Target, the bacterial putative regulatory protein ENV51_05230: MSSNNQLINVGFGNIVFASRIVAIAIPNSAPMKRFKEDARESGKLIDVTHGRRTRSIIITDSGHIILSAVQPETISQRIGLEASSL

Starting antibody Fv, heavy chain (HC) and light chain (LC): VH: QVQLQQPGAELVQPGTSVRLSCKASGYTFTTYNMHWVKQRPGQGLEWIGEINPKKGDTNYNEKFKTKATLTVDKSSSTAYMQLSSLTSEDSAVYYCTRFFDDLDGKEYWGQGTLVTVSA VL: DIQMTQSPASLSASVGETVTITCRASGNIGNDDAWYQQKQGKSPQLLVYNANNLLDGVPSRFSGSESGTQYSLKINSLQPEDFGSYYCQHDGLFRTTFGSGTKLELK

Backbone model:
């Protein structure tokens, strides 16, 4: 089990703790559109795309959803331990 | 129903400036960047730049950095592009567009404004 | 900045033929390739995003593919309405680049 407090840039200088990430999802499905809307309505949507195309949906252990313009593979590599394993 | 409304044509003189408009309706204007694209007659597409309507931040293709100035008016949901020091090289169709976003599965293009720079 | 080198510049083909248009990216762009169609006098329309995903409503005779830094648009069994210009696009985090275009002329 990792106790890593690694900080991950998720685009435009926005930072998340790697240990708080539960999943990184691809945005192009109907469930993800609904998930985004539910998060927005509950005040848990964090949009850091800077109006650019959403490439990643980052799900955190607090139930917040982060929309990022950075590709999922890039975020995975920034988490760092196994850049090629995905 | 989403629309990006552009005037059809602008006839302008060399050395002057022109401001092109793009009025958005049917979606939340401040959520998505507005992009501008140039197409000279019979030529390909050139990306000019983009603007974030919420914050006003801009990002330009280096080729157009001194030619184009992008602004928005949030109250009217309208994006603007000013072209300065016009020459015949600026004669083209100029599109505004909201590029594809994976979450809503949509893209939108204006019909384009034909700018003609005549001596 | 990424350059998208598109070929061919023009292409003549008959109805029912299969054609392929290619773009080569100057660097690694992953699946951030898109393909647009532009019919004469109209705005561009997106066909393919993420290299191989068809936009809803695009006929299944269109397909996109990637191999390394090469990206392709294939059109099976050409129809008369497929006539027009085609552009690849890379929409990167800080820059957007279009290929130079391919004019597809119906023979």
């Amino acid at each position: 089990m990792s106790s890593n407090n690694q900080l991950i840039n998720v685009g435009f200088g926005n930072i998340v703790f790697a240990s708080r990430i539960v999943a990184i999802a691809i945005p192009n499905s109907a469930p993800m559109k609904r998930f985004k809307e539910d998060a927005r309505e509950s005040g848990k949507l964090i949009d850091v795309t800077h109006g650019r195309r959403t490439r990643s949906i980052i799900i955190t252990d607090s139930g917040h959803i982060i929309l990022s313009a950075v590709q999922p593979e890039t975020i995975s590599q920034r988490i760092g331990l196994e850049a090629s394993s995905l | 129903q989403v629309q990006l409304q552009q005037p059809g044509a602008e006839l302008v003189q060399p050395g002057t400036s022109v401001r092109l408009s793009c009025k958005a309706s049917g979606y939340t204007f401040t959520t998505y960047n507005m992009h501008w694209v140039k197409q000279r007659p019979g030529q390909g597409l050139e990306w000019i730049g983009e603007i974030n309507p919420k914050k006003g931040d801009t990002n330009y293709n280096e080729k157009f950095k001194t030619k184009a100035t992008l602004t928005v008016d949030k109250s009217s949901s309208t994006a603007y592009m000013q072209l300065s020091s016009l020459t015949s090289e600026d004669s083209a169709v100029y599109y505004c567009t909201r590029f594809f976003d994976d979450l809503d599965g949509k893209e939108y293009w204006g019909q384009g404004t034909l700018v003609t720079v005549s001596a | 900045d990424i350059q998208m080198t598109q070929s061919p510049a023009s292409l003549s083909a008959s109805v029912g033929e299969t054609v392929t248009i290619t773009c080569r990216a100057s660097g690694n762009i992953g699946n951030d390739d898109a393909w647009y169609q532009q019919k004469q006098g109209k705005s561009p329309q997106l066909l393919v995003y993420n290299a191989n995903n068809l936009l809803d409503g695009v006929p299944s005779r269109f397909s996109g593919s990637e191999s390394g830094t090469q990206y392709s648009l294939k059109i099976n069994s050409l129809q008369p309405e497929d006539f027009g210009s085609y552009y690849c696009q890379h929409d990167g985090l800080f820059r957007t680049t279009f290929g130079s275009g391919t004019k597809l002329e119906l023979k």

The site centers on a target loop, H50, G51, R52, R53 and T54, followed by R55 on a strand. Nearby, target P27, M32, K36, I57 and L67 surround HC L103, while target F12 and A69 meet LC CDR-L3.

All structures and binding effects here are computed, not measured. Numbering is sequential along each chain, and residues without an HC or LC label are the target's. Each trial modifies the parent, the best design so far.

Trial 1 is HC N52Y, in CDR-H2, where the asparagine hydrogen-bonds to the backbone of H50. The interaction is predicted to lose strength against the parent. No reliable pose emerges; in this parent, the ring may not make up for the asparagine's bond.

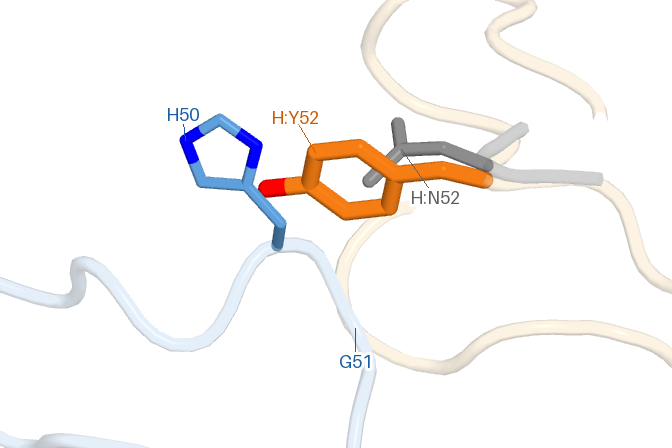
HC N52Y near H50 and G51, with the old side chain gray, the new one orange and target residues blue. Dashes in these pictures mark polar contacts in a single prediction; the text follows the consensus of the predictions, so the two can differ.

Trial 2, HC D101G, removes a CDR-H3 aspartate that hydrogen-bonds to both the side chain and backbone of T54. The variant is modelled as a worse binder than the parent. Its placement is uncertain, but glycine has no side chain to make those bonds.

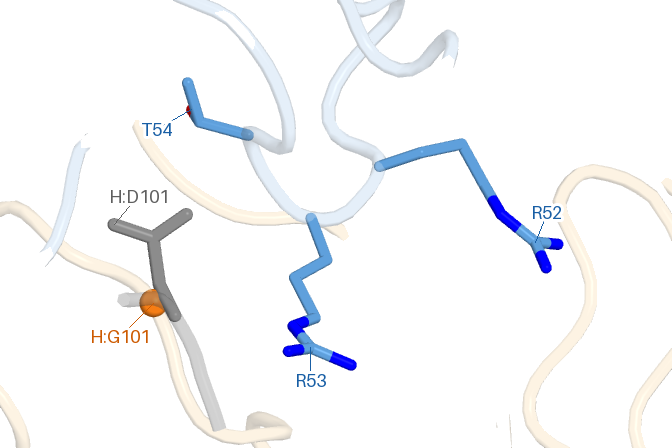
HC D101G laid onto the parent's pose, beside R52, R53 and T54.

Trial 3 is HC N33H. This CDR-H1 asparagine bonds to the H50 backbone and rests against G51, with which it also shares a backbone hydrogen bond. Under this swap, predicted binding is worse. The pose is unresolved; histidine may be too bulky for so close an approach.

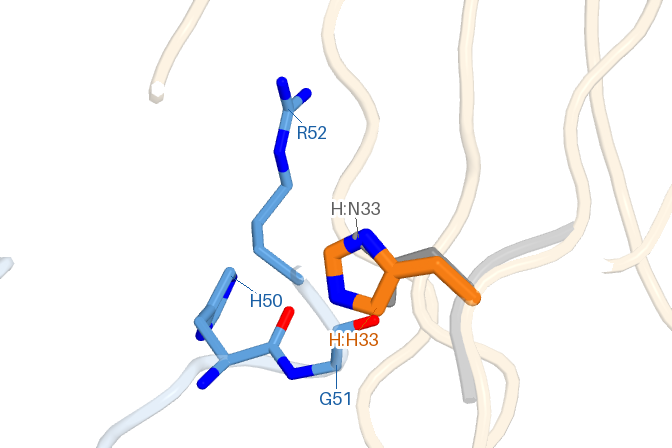
HC N33H superimposed on the parent's pose, with H50, G51 and R52.

Trial 4, LC Y49K, replaces a framework tyrosine that grazes N28 and R53. My read of the prediction is a probable loss in affinity. There is no dependable structure, though a positive charge near R53 could be unwelcome.

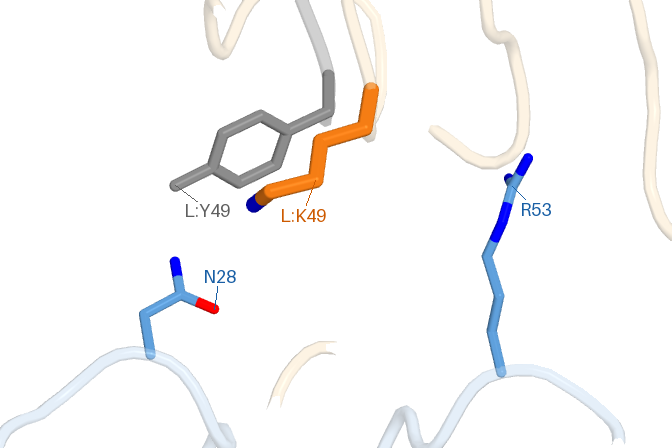
LC Y49K near N28 and R53.

Trial 5, HC D101S, puts a hydroxyl in place of the carboxylate holding T54. The variant is expected to be a far poorer binder than the parent. No clear pose forms. Serine can hydrogen-bond, but presumably lacks the reach or charge needed.

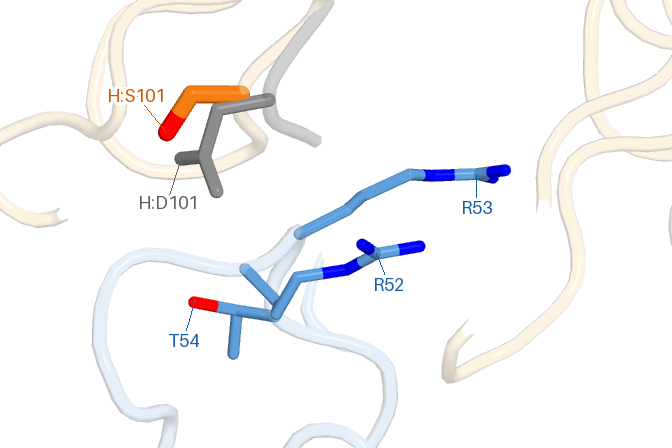
HC D101S overlaid on the parent's pose, with R52, R53 and T54.

Trial 6 is LC D32F, in CDR-L1, where the aspartate forms a salt bridge with R55 and a hydrogen bond with Q71. Swap it in and the modelled binder ends up weaker. The geometry is uncertain, but phenylalanine can supply neither bond.

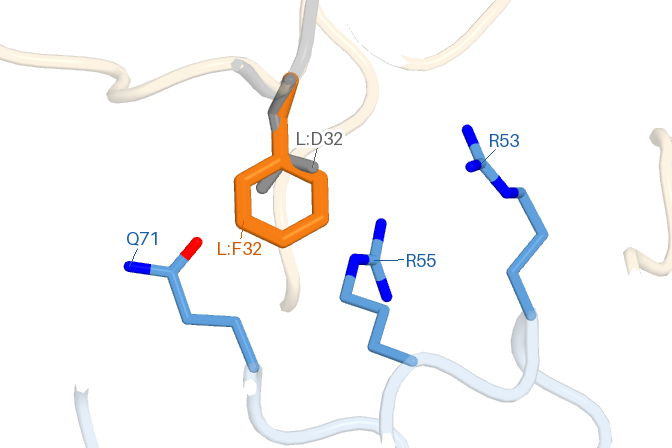
LC D32F among R53, R55 and Q71.

Trial 7 combines HC N33D + LC I29H, changing the asparagine against H50 and G51 and a CDR-L1 isoleucine that brushes Q71. The computed interaction loses a great deal of strength, and no trustworthy pose results. Aspartate cannot donate a hydrogen bond as asparagine does, although either swap could be responsible.

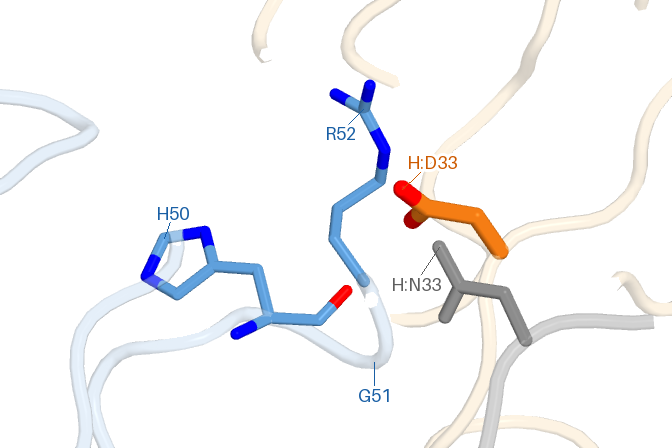
HC N33D beside H50, G51 and R52.

Trial 8, HC D101Y, puts an aromatic ring where the aspartate bonds to T54. The variant is predicted to bind worse than the parent, with no settled pose. Glycine, serine and tyrosine all fall short, suggesting that the carboxylate itself matters.

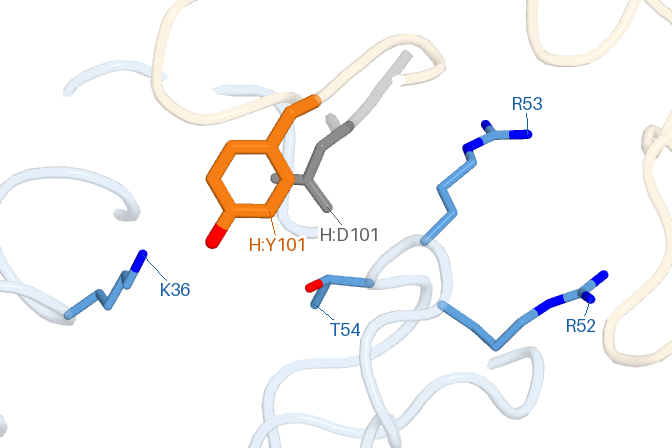
HC D101Y placed on the parent's pose, with K36, R52, R53 and T54.

Trial 9 is HC D102P. This CDR-H3 aspartate lies against P27 and forms a salt bridge with R53. With the swap, predicted binding is better, and the variant becomes the parent. Proline contacts both P27 and R53. LC D91 gains a salt bridge and a backbone hydrogen bond to R53, and HC N52 settles against H50. Proline probably stiffens the loop while the LC takes over pairing with the arginine.

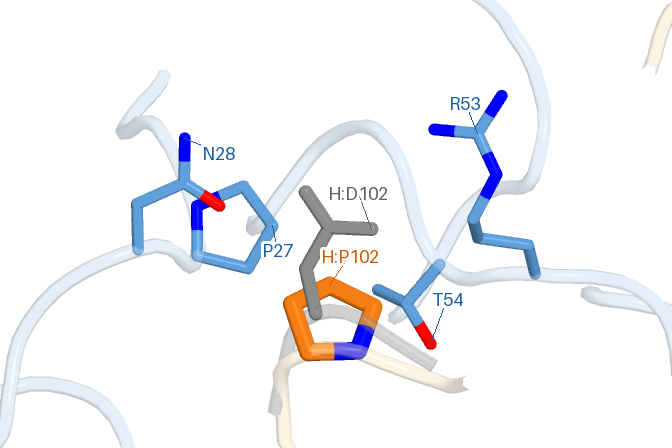
HC D102P with P27, N28, R53 and T54.

Trial 10, LC D32P, replaces an aspartate that now pairs with both R53 and R55 and still bonds to Q71. I read the prediction as a large drop in affinity. The pose is undetermined. Like phenylalanine, proline removes the charge, and it may also distort the loop.

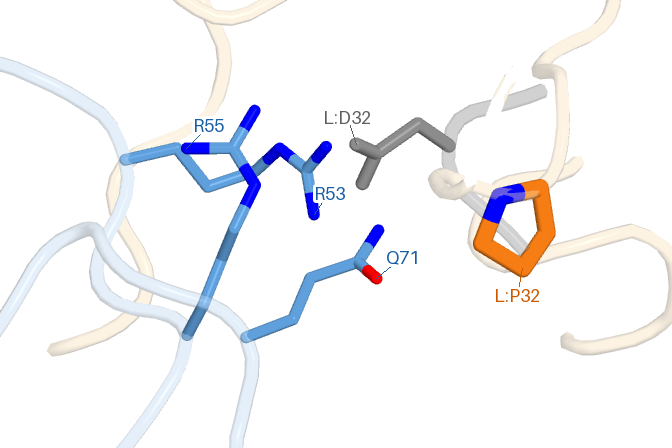
LC D32P laid onto the parent's pose, with R53, R55 and Q71.

Trial 11 is HC F100S, at a CDR-H3 phenylalanine only lightly touching R53. The model makes this a much poorer binder than the parent. Serine keeps that touch, R53 gains bonds to HC E107 and LC Y36, and the LC I29 backbone bonds to Q71. However, HC P102 loses P27, and HC N52 and HC D57 lose contacts with H50. The ring may therefore support the binding loops from within.

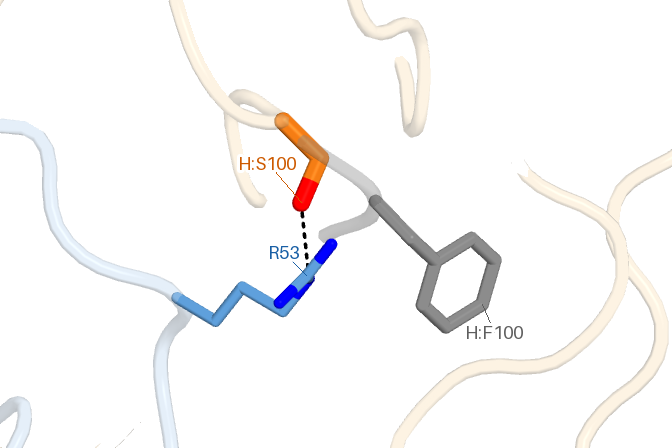
HC F100S beside R53.

Trial 12 is HC T31I + HC L103P. The CDR-H1 threonine skims G51, while the CDR-H3 leucine nestles among P27, M32, K36, T54, I57 and L67. Make both swaps and the predicted binder ends up far weaker. Isoleucine only brushes D47 and G51, and proline retains just P27 and T54. HC D104 gains a salt bridge to K36, while HC E50 loses packing against R52. The vacated hydrophobic pocket is the likeliest cause, though neither swap is tested alone.

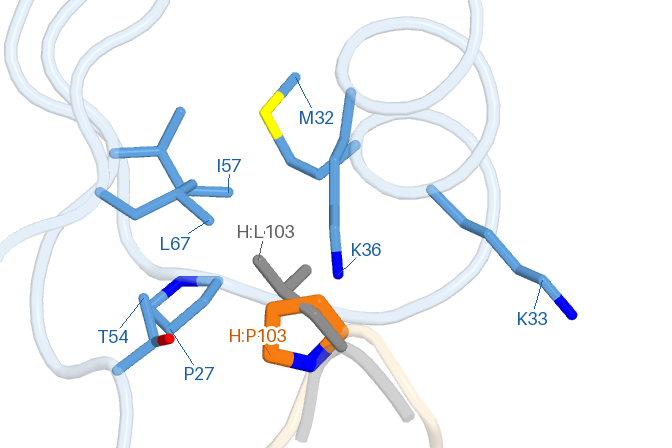
HC L103P amid P27, M32, K33, K36, T54, I57 and L67.

Trial 13, HC D101S + HC L103A, shortens both the aspartate at T54 and the pocket leucine. The interaction is computed to be much weaker than the parent's, without a reliable pose. Alanine probably underfills the pocket, but HC D101S already fared badly alone, so its partner's share is unknown.

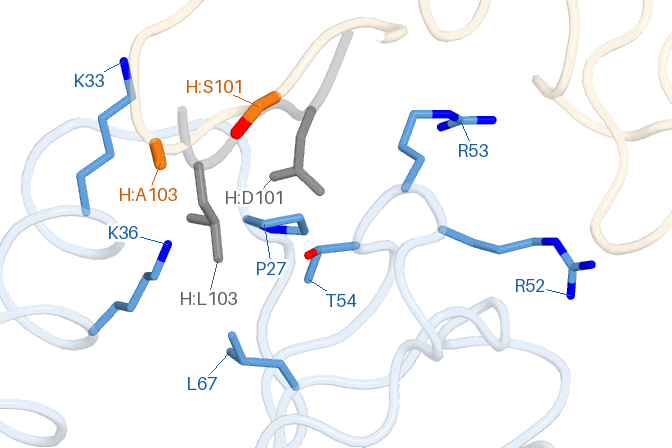
HC D101S + HC L103A overlaid on the parent's pose, near P27, K36, T54 and L67.

Trial 14 is HC P102D + LC D32L, replacing the proline against P27 and R53 and the aspartate bonded to R53, R55 and Q71. The variant is modelled as a far worse binder, and its placement is unclear. It undoes a favorable swap and removes a charge from between the arginines; both plausibly contribute.

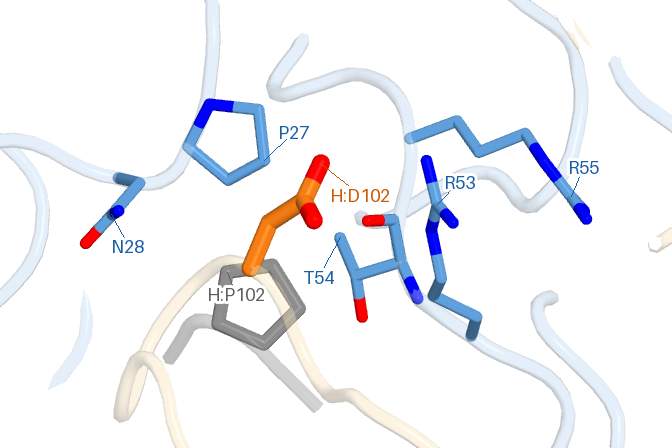
HC P102D near P27, N28, R53, T54 and R55.

Trial 15 pairs HC K55R + LC Y49F. The CDR-H2 lysine grazes H50, and the framework tyrosine grazes N28. Under these swaps, expected binding is worse. Both light contacts persist, and new bonds join LC I29 to Q71 and LC T96 to R52. Meanwhile HC N52 and HC D57 lose contacts with H50, and LC D91 loses its backbone bond to R53. The contacts do not reveal which swap causes this shift.

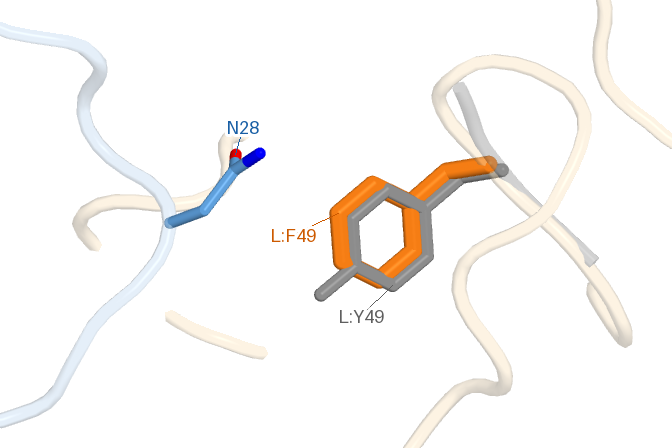
LC Y49F beside N28.

Trial 16 revisits HC N52Y, where the asparagine now both bonds to and rests against H50. My read of the model is a probable gain in affinity, so the swap is carried forward. Tyrosine lies against H50 and G51, although HC N33 loses its bond to the H50 backbone and HC E50 loses packing against R52. Only HC D102P distinguishes this from trial 1. Perhaps the proline steadies a pose in which the ring's broader contact pays off.

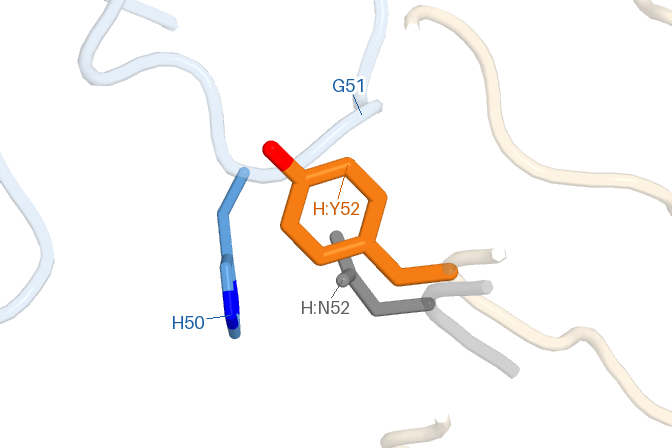
HC N52Y with H50 and G51.

Trial 17 is LC Y49S + LC D91E. The tyrosine brushes N28, while the CDR-L3 aspartate forms a salt bridge with R53 and uses its backbone to bond to R53 and R55. The prediction is a better binder than the parent, and both swaps are kept. Serine makes no lasting target contact. Glutamate retains the R53 salt bridge and the backbone bond to R55 but not that to R53, and LC N50 also loses its bond to R53. The longer acid might reach the arginine more comfortably, but the contacts do not explain the gain, and neither swap is isolated.

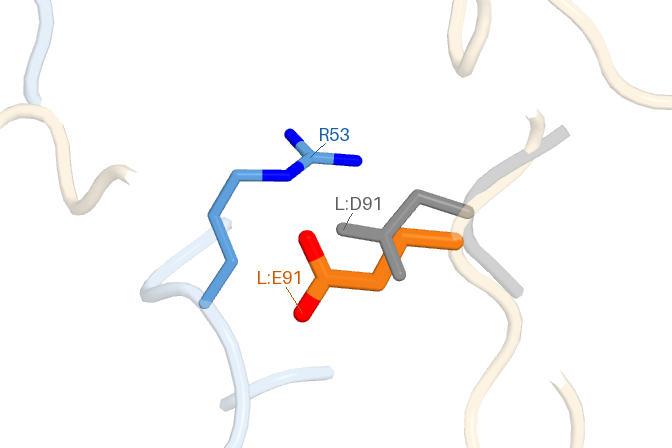
LC D91E beside R53.

The best design carries HC N52Y + HC D102P + LC Y49S + LC D91E. It is predicted to bind far better than the starting design, with a confidently modelled interface.

Final sequences: VH: QVQLQQPGAELVQPGTSVRLSCKASGYTFTTYNMHWVKQRPGQGLEWIGEIYPKKGDTNYNEKFKTKATLTVDKSSSTAYMQLSSLTSEDSAVYYCTRFFDPLDGKEYWGQGTLVTVSA VL: DIQMTQSPASLSASVGETVTITCRASGNIGNDDAWYQQKQGKSPQLLVSNANNLLDGVPSRFSGSESGTQYSLKINSLQPEDFGSYYCQHEGLFRTTFGSGTKLELK

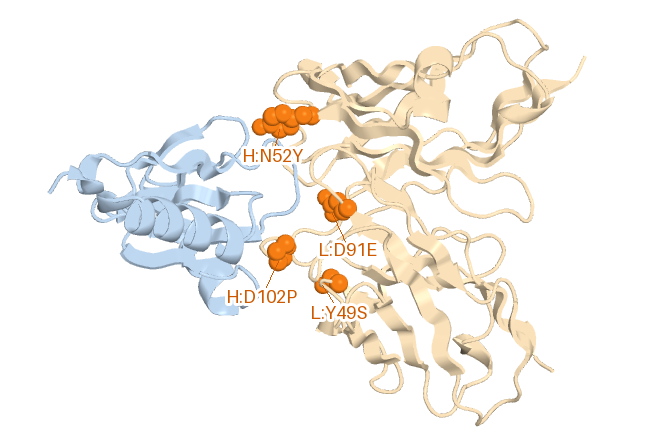
The final complex, with the target pale blue, the binder pale orange and side chains changed from the start as orange spheres.

For this target, the predictions favor acids facing the basic stretch: aspartate at LC 32 for R53, R55 and Q71, an acid at LC 91 for R53, and aspartate at HC 101 for T54. They favor leucine in the hydrophobic pocket at HC 103, proline at HC 102, phenylalanine at HC 100 and a compact asparagine at HC 33 against G51. Tyrosine at HC 52 helps only in the design that already has the proline. HC E50 pairing with R52, LC L93 on A69 and LC F94 on F12 complete the modelled interface, though none is varied.

The predictions argue against removing the carboxylate at HC 101 or LC 32, putting lysine at LC 49 and, less directly, shrinking the pocket leucine. They also caution against judging by contacts alone, since a residue with little target contact can matter greatly and a salt bridge can be worth giving up when another acid takes its place.